Substitutions in a minibinder against the DNA repair protein RadC

The site on RadC, a DNA repair protein from Bacillales, posed a problem of mixed chemistry. Its largely helical surface placed leucine, isoleucine and methionine side chains close to arginine, lysine and glutamate. A binder had to cover the nonpolar groups while leaving the charged ones either in water or with a suitable partner.

The target sequence, which may be a single domain of the protein: MSIRSPEDAHQLAASYIADEDREVLLVLMLNTKNQVVGLHRAHIGSLNASIVHPREVMKCAILNNAASIIVSHQHPSGDPTPSREDIDITKRLAEAGKILGIEVLDHVIVTHTGNHVSLREKGHL

The starting minibinder, 69 residues long: DIEMRGELLIGFQPLYAELFREYMEAIRQGAPKSEIKMYARALRALGKELGINIPANKREYKEWKRENQ

Computed backbone of the complex, before any changes:
């Protein structure tokens, strides 16, 4: 499956995580043709606490030989507005990607109501 | 950002050590060649960014292990 837009990422991510009752981080690993070559669910465990260290996300991406990644998580509240923590982890992941040559294309927040926000479109990437 | 980059690089050192331990365990357990190659590729990629030379064969591995104990 190829990811060509935030909407493509939203649809795929929502099918995996939108109905979770806890925040779950999904990592979509892409090849140079933007085809999904790997998918990883990182369990965050608590509300709005993004405690995922960039090295854990990047370990997965390196092992799958990803050219790029898209990360996604859901807001169980139904409000896709990024928190400060969402923005901070996005910036840290982007910098980790620059070091490792694995581009972070976007961070997409999904909800069970079908709303989504692309942090790239909001200027946080 | 210089501070963020430095913090991330420090965090990648223990990631390398973790991957190397997993690589050695996969070899010890007789894991499929595809799994061993996955770890070798990851270690080469990460080591390149960290400036770490990776043993290319069994002899170099033994030398590396002796020098890094």
């Amino acid at each position: 499956m190829s990811i060509r837009s935030p909407e493509d990422a939203h649809q795929l991510a929502a099918s995996y995580i939108a109905d979770e009752d806890r925040e779950v981080l999904l990592v979509l690993m892409l090849n140079t043709k933007n085809q999904v070559v790997g998918l990883h669910r990182a369990h965050i465990g608590s509300l709005n606490a993004s405690i995922v260290h960039p090295r854990e996300v990047m370990k997965c991406a390196i092992l799958n030989n990803a050219a790029s990644i898209i990360v996604s998580h859901q807001h169980p509240s139904g409000d896709p507005t990024p928190s400060r923590e969402d923005i901070d982890i996005t910036k840290r992941l982007a910098e980790a990607g620059k070091i490792l040559g694995i581009e972070v294309l976007d961070h997409v927040i999904v909800t069970h109501t079908g709303n989504h926000v692309s942090l790239r479109e909001k200027g946080h990437l | 950002d210089i501070e963020m980059r430095g913090e991330l690089l420090i965090g990648f050192q223990p990631l390398y050590a973790e991957l190397f331990r997993e690589y050695m365990e996969a070899i010890r357990q007789g894991a499929p060649k595809s799994e061993i190659k996955m770890y070798a590729r990851a270690l080469r990629a990460l080591g390149k960014e960290l400036g770490i030379n990776i043993p290319a064969n069994k002899r170099e591995y033994k030398e590396w292990k002796r020098e890094n104990q």

Nothing here rests on a binding measurement; every structure and outcome is a computed prediction.

In the starting model, the binder's first helix laid M4, L8, L9 and F12 across a patch that included target A96, I99 and L100, while binder R5 and E7 formed salt bridges with target E95 and R92, respectively. Further along, binder L15, E18, L19 and E22 gathered around target K59. The second helix met target I62, L63, N65 and L100. Each variant was made from the running best, initially this design, and compared with it.

Variant 1. The variant carrying M4Q and L19E, both in the first helix, was predicted to be a much weaker binder than the running best. Binder M4 had rested against target R92 and E95, and binder L19 against target K59 and L63. The variant could not be placed reliably on the target, so its contacts were unknown. Both substitutions made nonpolar contact residues polar, and a carboxylate beside a target leucine may have been costly, but the effects could not be separated. Neither was kept.

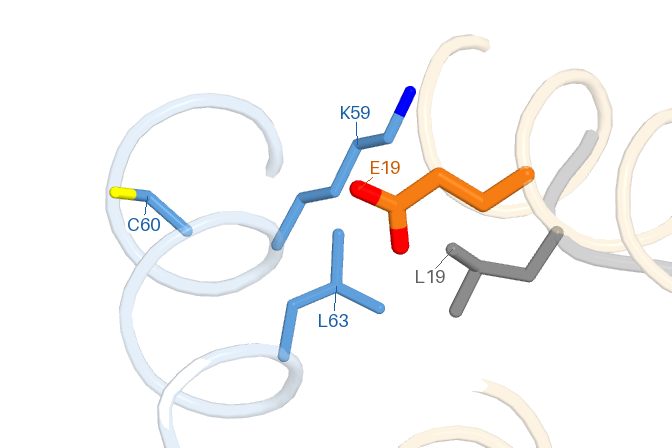
Binder L19E near target K59, C60 and L63, with the variant laid onto the earlier design's pose, the old side chain in gray, the new one in orange and target residues in blue. These views use one predicted model apiece and draw its polar contacts as dashes; the text goes by what most predictions agree on, which may be fewer bonds.

Variant 2. R5Y, in the first helix, weakened predicted binding to the target. The arginine had done two jobs, pairing its charge with target E95 and lying against target I99. Tyrosine can cover a nonpolar neighbor but cannot supply a positive charge, so loss of the salt bridge was a plausible cause. No dependable pose emerged to test that reading, and R5 stayed.

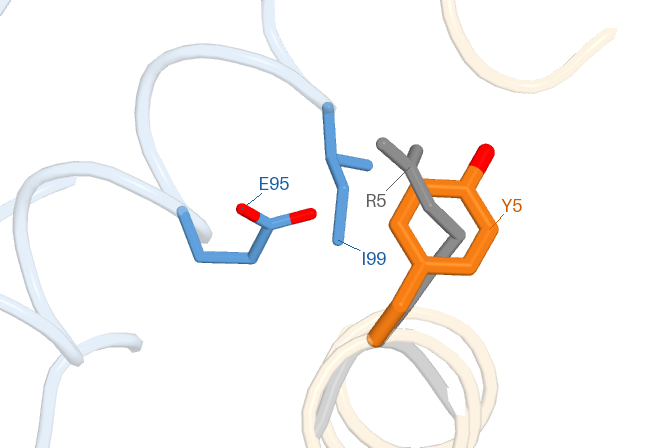
Binder R5Y with target E95 and I99.

Variant 3. With R5Y and E49K introduced together, the computed affinity of the binder for the target fell. Besides removing the arginine that paired with target E95, this variant reversed the charge of a second-helix residue lying against target L100. Its placement was again uncertain. Because R5Y had been unfavorable alone, the result said little about lysine at binder position 49. Both substitutions were dropped.

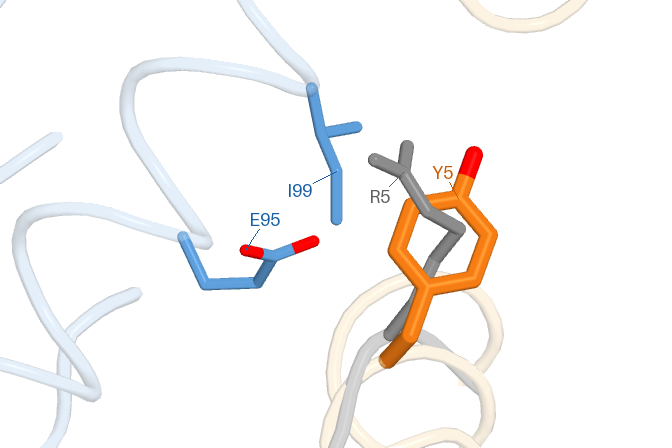
Binder R5Y, made here alongside E49K, with target E95 and I99.

Variant 4. When the binder took on G11E and E49A, its predicted engagement with the target was greatly enhanced. Binder G11, in the first helix, had only grazed target R55, whereas the glutamate lay against that residue and hydrogen-bonded to its backbone. In the second helix, alanine retained the contact with target L100 without bringing a charge to it. The gain may have come from the new contacts, from replacing a flexible glycine within a helix, or from giving the leucine a nonpolar neighbor. Neither substitution was tested alone, and both entered the running best.

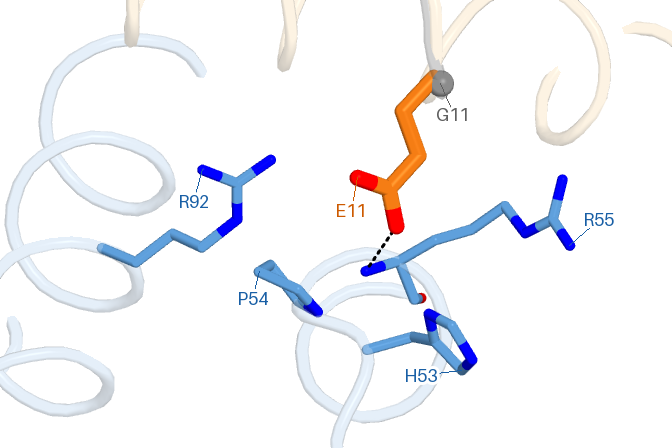
Binder G11E with target H53, P54, R55 and R92.

Variant 5. The Q29K and R41K variant was a weaker binder than the running best in the predictions. Binder position 29, in the first helix, had no stable contact with the target as either residue. In the second helix, R41 had leaned on target N65, which the lysine scarcely reached, and binder L46 also lost its packing against target I62. Lysine preserved the charge, so arginine's length and broad, flat end may have mattered, although an effect of Q29K could not be excluded. The pair was set aside.

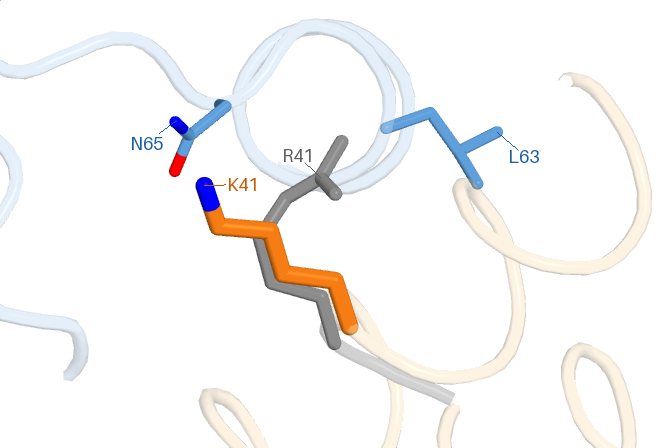
Binder R41K with target L63 and N65.

Variant 6. A56K and E67K left modelled binding to the target essentially unchanged. Binder position 56 lay in a loop and position 67 in the third helix, and neither held a lasting contact with RadC before or after. The pair made the binder more positive, apparently too far from the interface to matter, and was not carried forward.

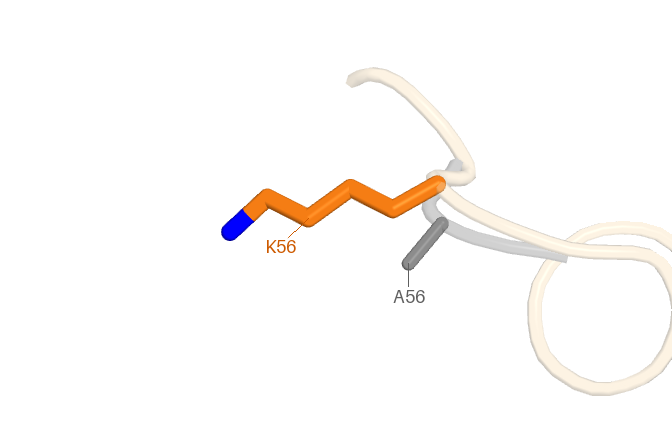
Binder A56K, with no target residue close enough to be drawn.

Variant 7. With L9V and E18Q introduced into the first helix, predicted affinity fell. Valine still touched target I99, as the leucine had. Binder E18 had both packed against target K59 and formed a salt bridge with it, but the neutral glutamine made only marginal contact. The packing of binder L46 against target I62 was lost too. The missing charge pair seemed the likeliest explanation, though valine is also shorter than leucine and less suited to a helix. Neither substitution was retained.

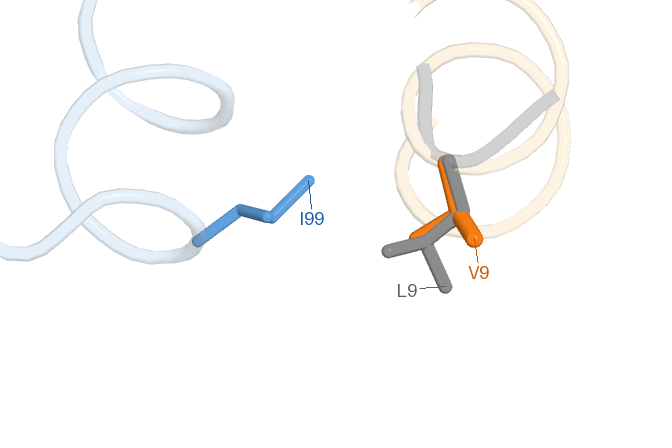
Binder L9V with target I99.

Variant 8. Once the binder took on P14E, its modelled engagement with the target was enhanced. The proline, in the first helix, had hardly reached target R55, while the glutamate formed a salt bridge with it. Binder E11 and E18 gained salt bridges to the same arginine. In exchange, E11 gave up its backbone hydrogen bond and packing there, and binder F12 also ceased to pack against it. Surrounding the arginine with carboxylates probably helped, and removing a proline may have made the helix more regular. P14E joined G11E and E49A in the running best.

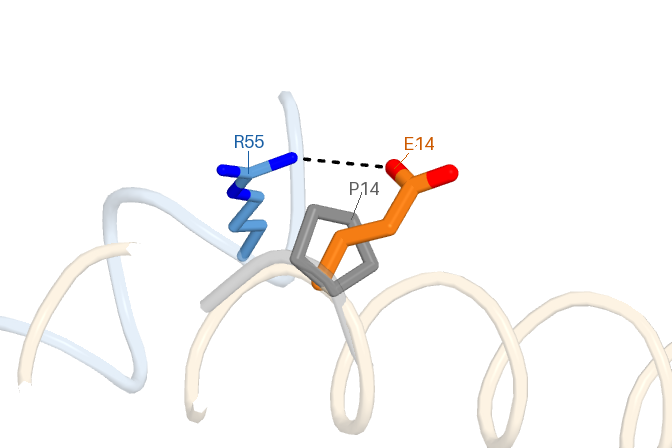
Binder P14E with target R55.

Variant 9. The R28K variant was about the same as the running best in predicted binding. Neither arginine nor lysine at this first-helix position made a persistent contact with the target, and the exchange conserved the charge, so the interface had little reason to respond. R28 remained.

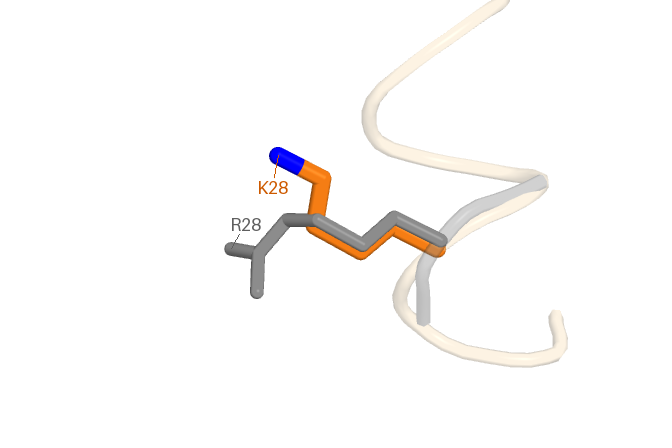
Binder R28K, with no target residue within drawing range.

Variant 10. I27K left computed binding to the target much as it was. This was a sharper chemical change in the first helix, from a branched hydrocarbon to a charged side chain, but neither residue engaged RadC consistently. The substitution was not adopted.

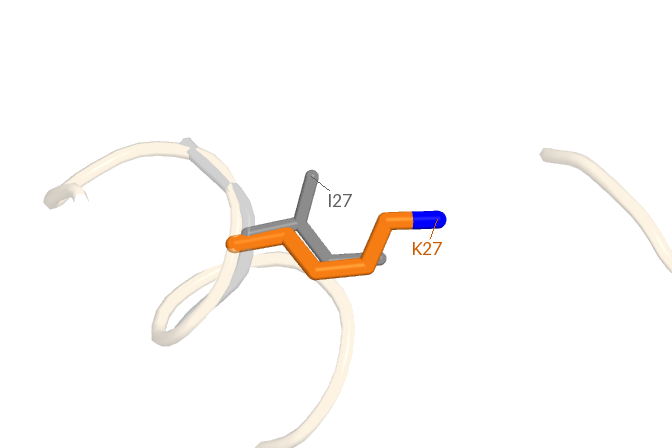
Binder I27K, with no target residue near enough to show.

Variant 11. With E11K and M38E introduced, the binder's predicted affinity fell steeply. Binder E11 had formed a salt bridge with target R55, and binder M38, in the second helix, had lain against target L63. The variant had no trustworthy pose from which to read new contacts. On chemical grounds, the lysine could have repelled the arginine, and the glutamate could have lost hydration beside the leucine. Either might have accounted for the decline, and both were discarded.

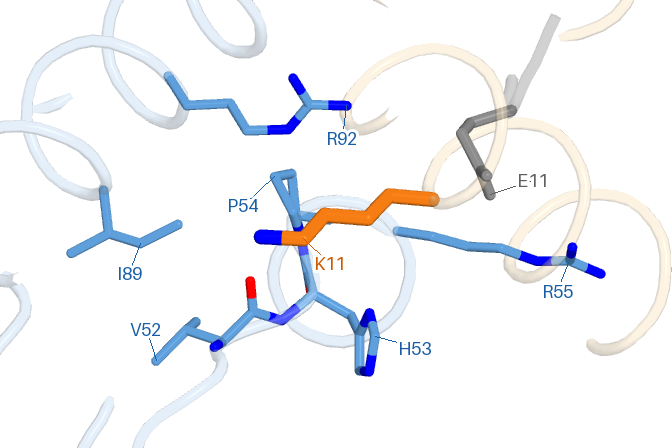
Binder E11K near target V52, H53, P54, R55, I89 and R92, with the variant laid onto the earlier design's pose.

Variant 12. When the second helix took on M38Q and L46Y, the binder's expected engagement with the target was severely impaired. Glutamine kept the methionine's contact with target L63 and added a hydrogen bond to its backbone. Tyrosine packed against target I62 and L100, which the leucine had only brushed. These local gains did not explain the outcome. Elsewhere, however, binder E11 lost its salt bridge to target R55, so one possibility was that the bulky ring disturbed the seating of the first helix. The running best kept M38 and L46.

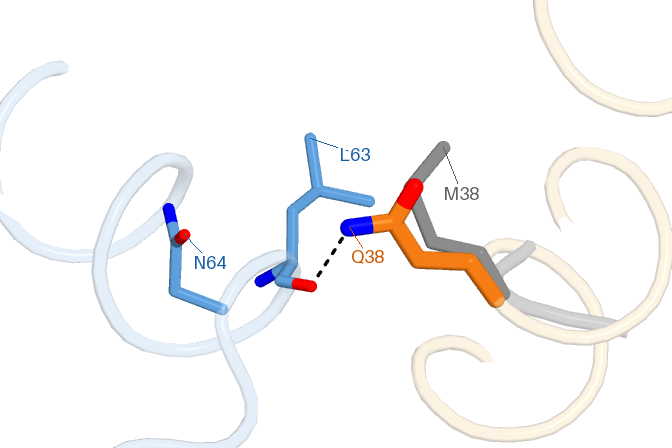
Binder M38Q with target L63 and N64.

Variant 13. The N57Y variant was predicted to differ little from the running best in binding. This binder loop position had no sustained contact with RadC as asparagine and acquired none as tyrosine. The aromatic ring apparently had no target surface to cover, and it was not kept.

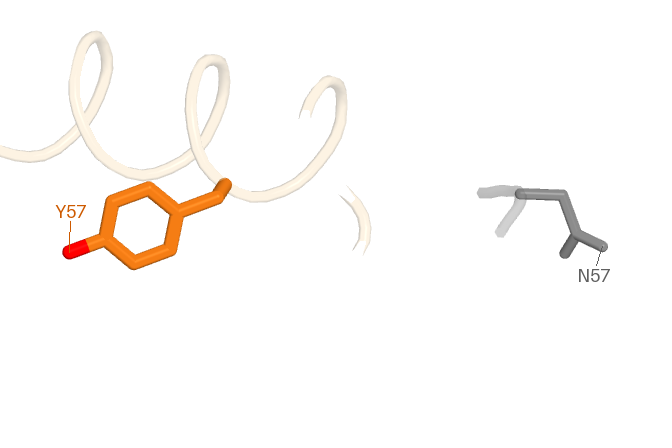
Binder N57Y, with the old binder laid onto the new pose and no target residue close enough to be drawn.

Variant 14. E18Y weakened modelled binding to the target. From the first helix, the glutamate had bridged to both target R55 and K59. Tyrosine still lay against the lysine but could form neither salt bridge, and the bridge from binder E22 to target K59 disappeared as well. As a single substitution, this gave the clearest indication that packing alone could not replace the negative charge at position 18. E18 was retained.

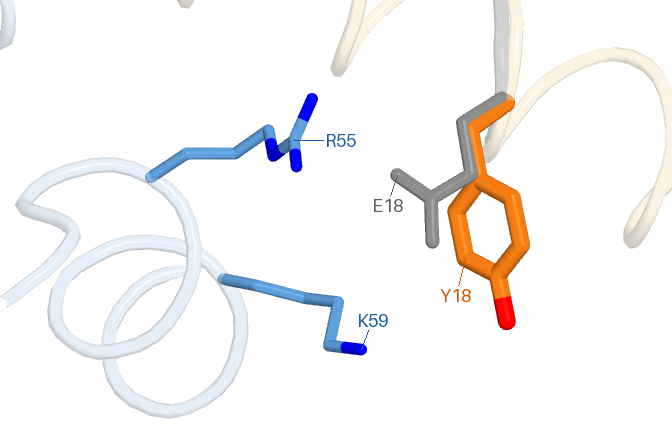
Binder E18Y with target R55 and K59.

Variant 15. With F12M and E18K introduced into the first helix, computed affinity fell. Binder F12 had covered target M58, A96, I99 and L100; methionine kept target M58 and L100 and picked up R55, but lost the other two. The new lysine found a salt bridge with target E56, yet sat close to the like charge of target K59, and the glutamate's bridges were gone. Binder L8 also lost contact with target I99. New contacts from binder R5 to target E95 and from binder E11 to target R55 evidently did not compensate. Poorer nonpolar coverage and charge repulsion were both plausible causes, and neither substitution was kept.

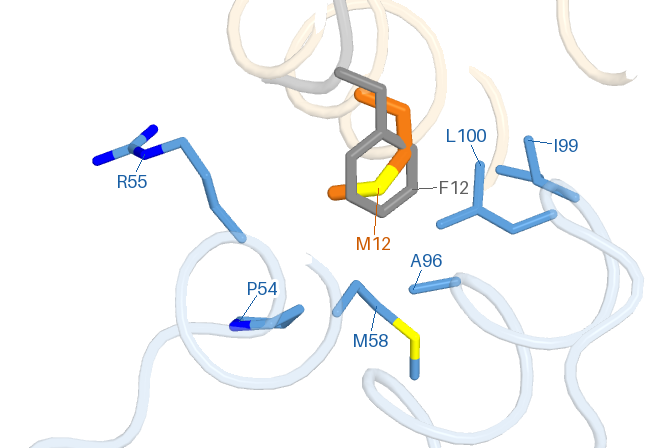
Binder F12M with target P54, R55, M58, A96, I99 and L100.

Variant 16. When the binder took on L15N, its predicted engagement with the target was greatly impaired. This first-helix leucine had rested against target R55 and K59. Asparagine still touched the arginine and hydrogen-bonded to it, including to its backbone, but no longer packed against the lysine. Binder E11 lost its salt bridge to target R55, and binder E18 its packing against target K59. Arginine and lysine have long hydrocarbon stems, and the leucine probably covered these and helped position their charged ends. Hydrogen bonds, which compete with water, appeared to be a poor replacement, and L15 stayed.

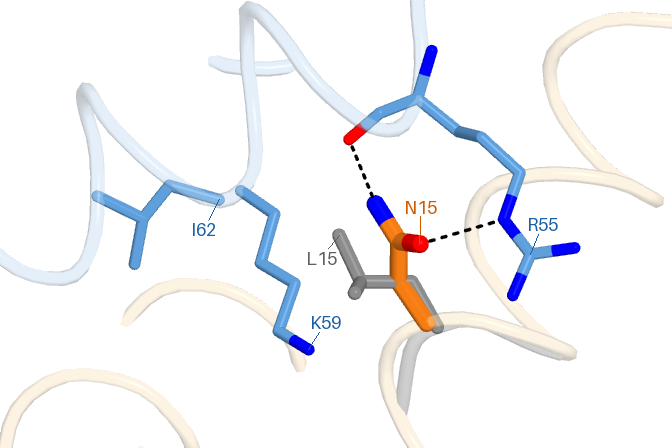
Binder L15N with target R55, K59 and I62.

Variant 17. The variant with A42G and L46V, both in the second helix, was a weaker predicted binder than the running best. Binder A42 had fitted against target I62 and L63, whereas glycine only skimmed the isoleucine. Valine at position 46, like the leucine before it, made little contact with target I62 and L100. Binder E11 also traded its salt bridge with target R55 for a backbone hydrogen bond. Loss of the alanine's methyl group may have loosened the fit, and both new residues favor helices less than those they replaced. Neither was carried forward.

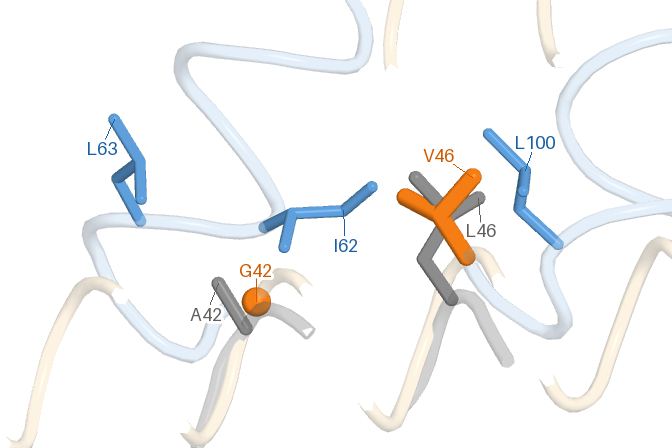
Binder A42G and L46V with target I62, L63 and L100.

The best design overall was variant 8, which carried G11E, P14E and E49A. It was predicted to bind far better than the starting design, and its interface was modelled with confidence.

Its sequence: DIEMRGELLIEFQELYAELFREYMEAIRQGAPKSEIKMYARALRALGKALGINIPANKREYKEWKRENQ

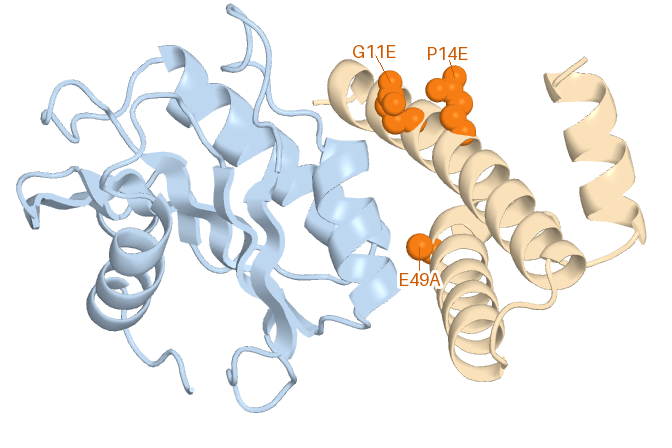
The whole final complex, with the target in pale blue, the binder in pale orange and the side chains changed by G11E, P14E and E49A as orange spheres.

The predictions favored an acidic stretch on the binder's first helix, with glutamates at positions 11, 14, 18 and 22 facing target R55 and K59. Position 18 reached both, and every variant that replaced it fared worse. They also favored leucine at binder position 15, against those same two residues, and arginine at position 5, opposite target E95. Binder E7 paired with target R92 but was never varied.

Nonpolar side chains carried much of the remaining interface. Binder M4, L8, L9 and F12 covered the patch around target A96 and I99, binder L19, M38, Y39 and A42 gathered at target L63, and binder A49 met target L100. At the edge, binder R41 reached target N65. Support for these choices was less direct, since each was changed only in combination or not at all.

The predictions argued against removing or reversing the negative charges facing target R55 and K59, and against exchanging nonpolar packing for polar groups, even when hydrogen bonds appeared. Paired substitutions that enlarged or trimmed the second helix's contact face also fared poorly, while those at binder positions 27, 28, 56, 57 and 67 made little difference. The favored binder met this target's basic side chains with carboxylates and kept nonpolar packing immediately beside them.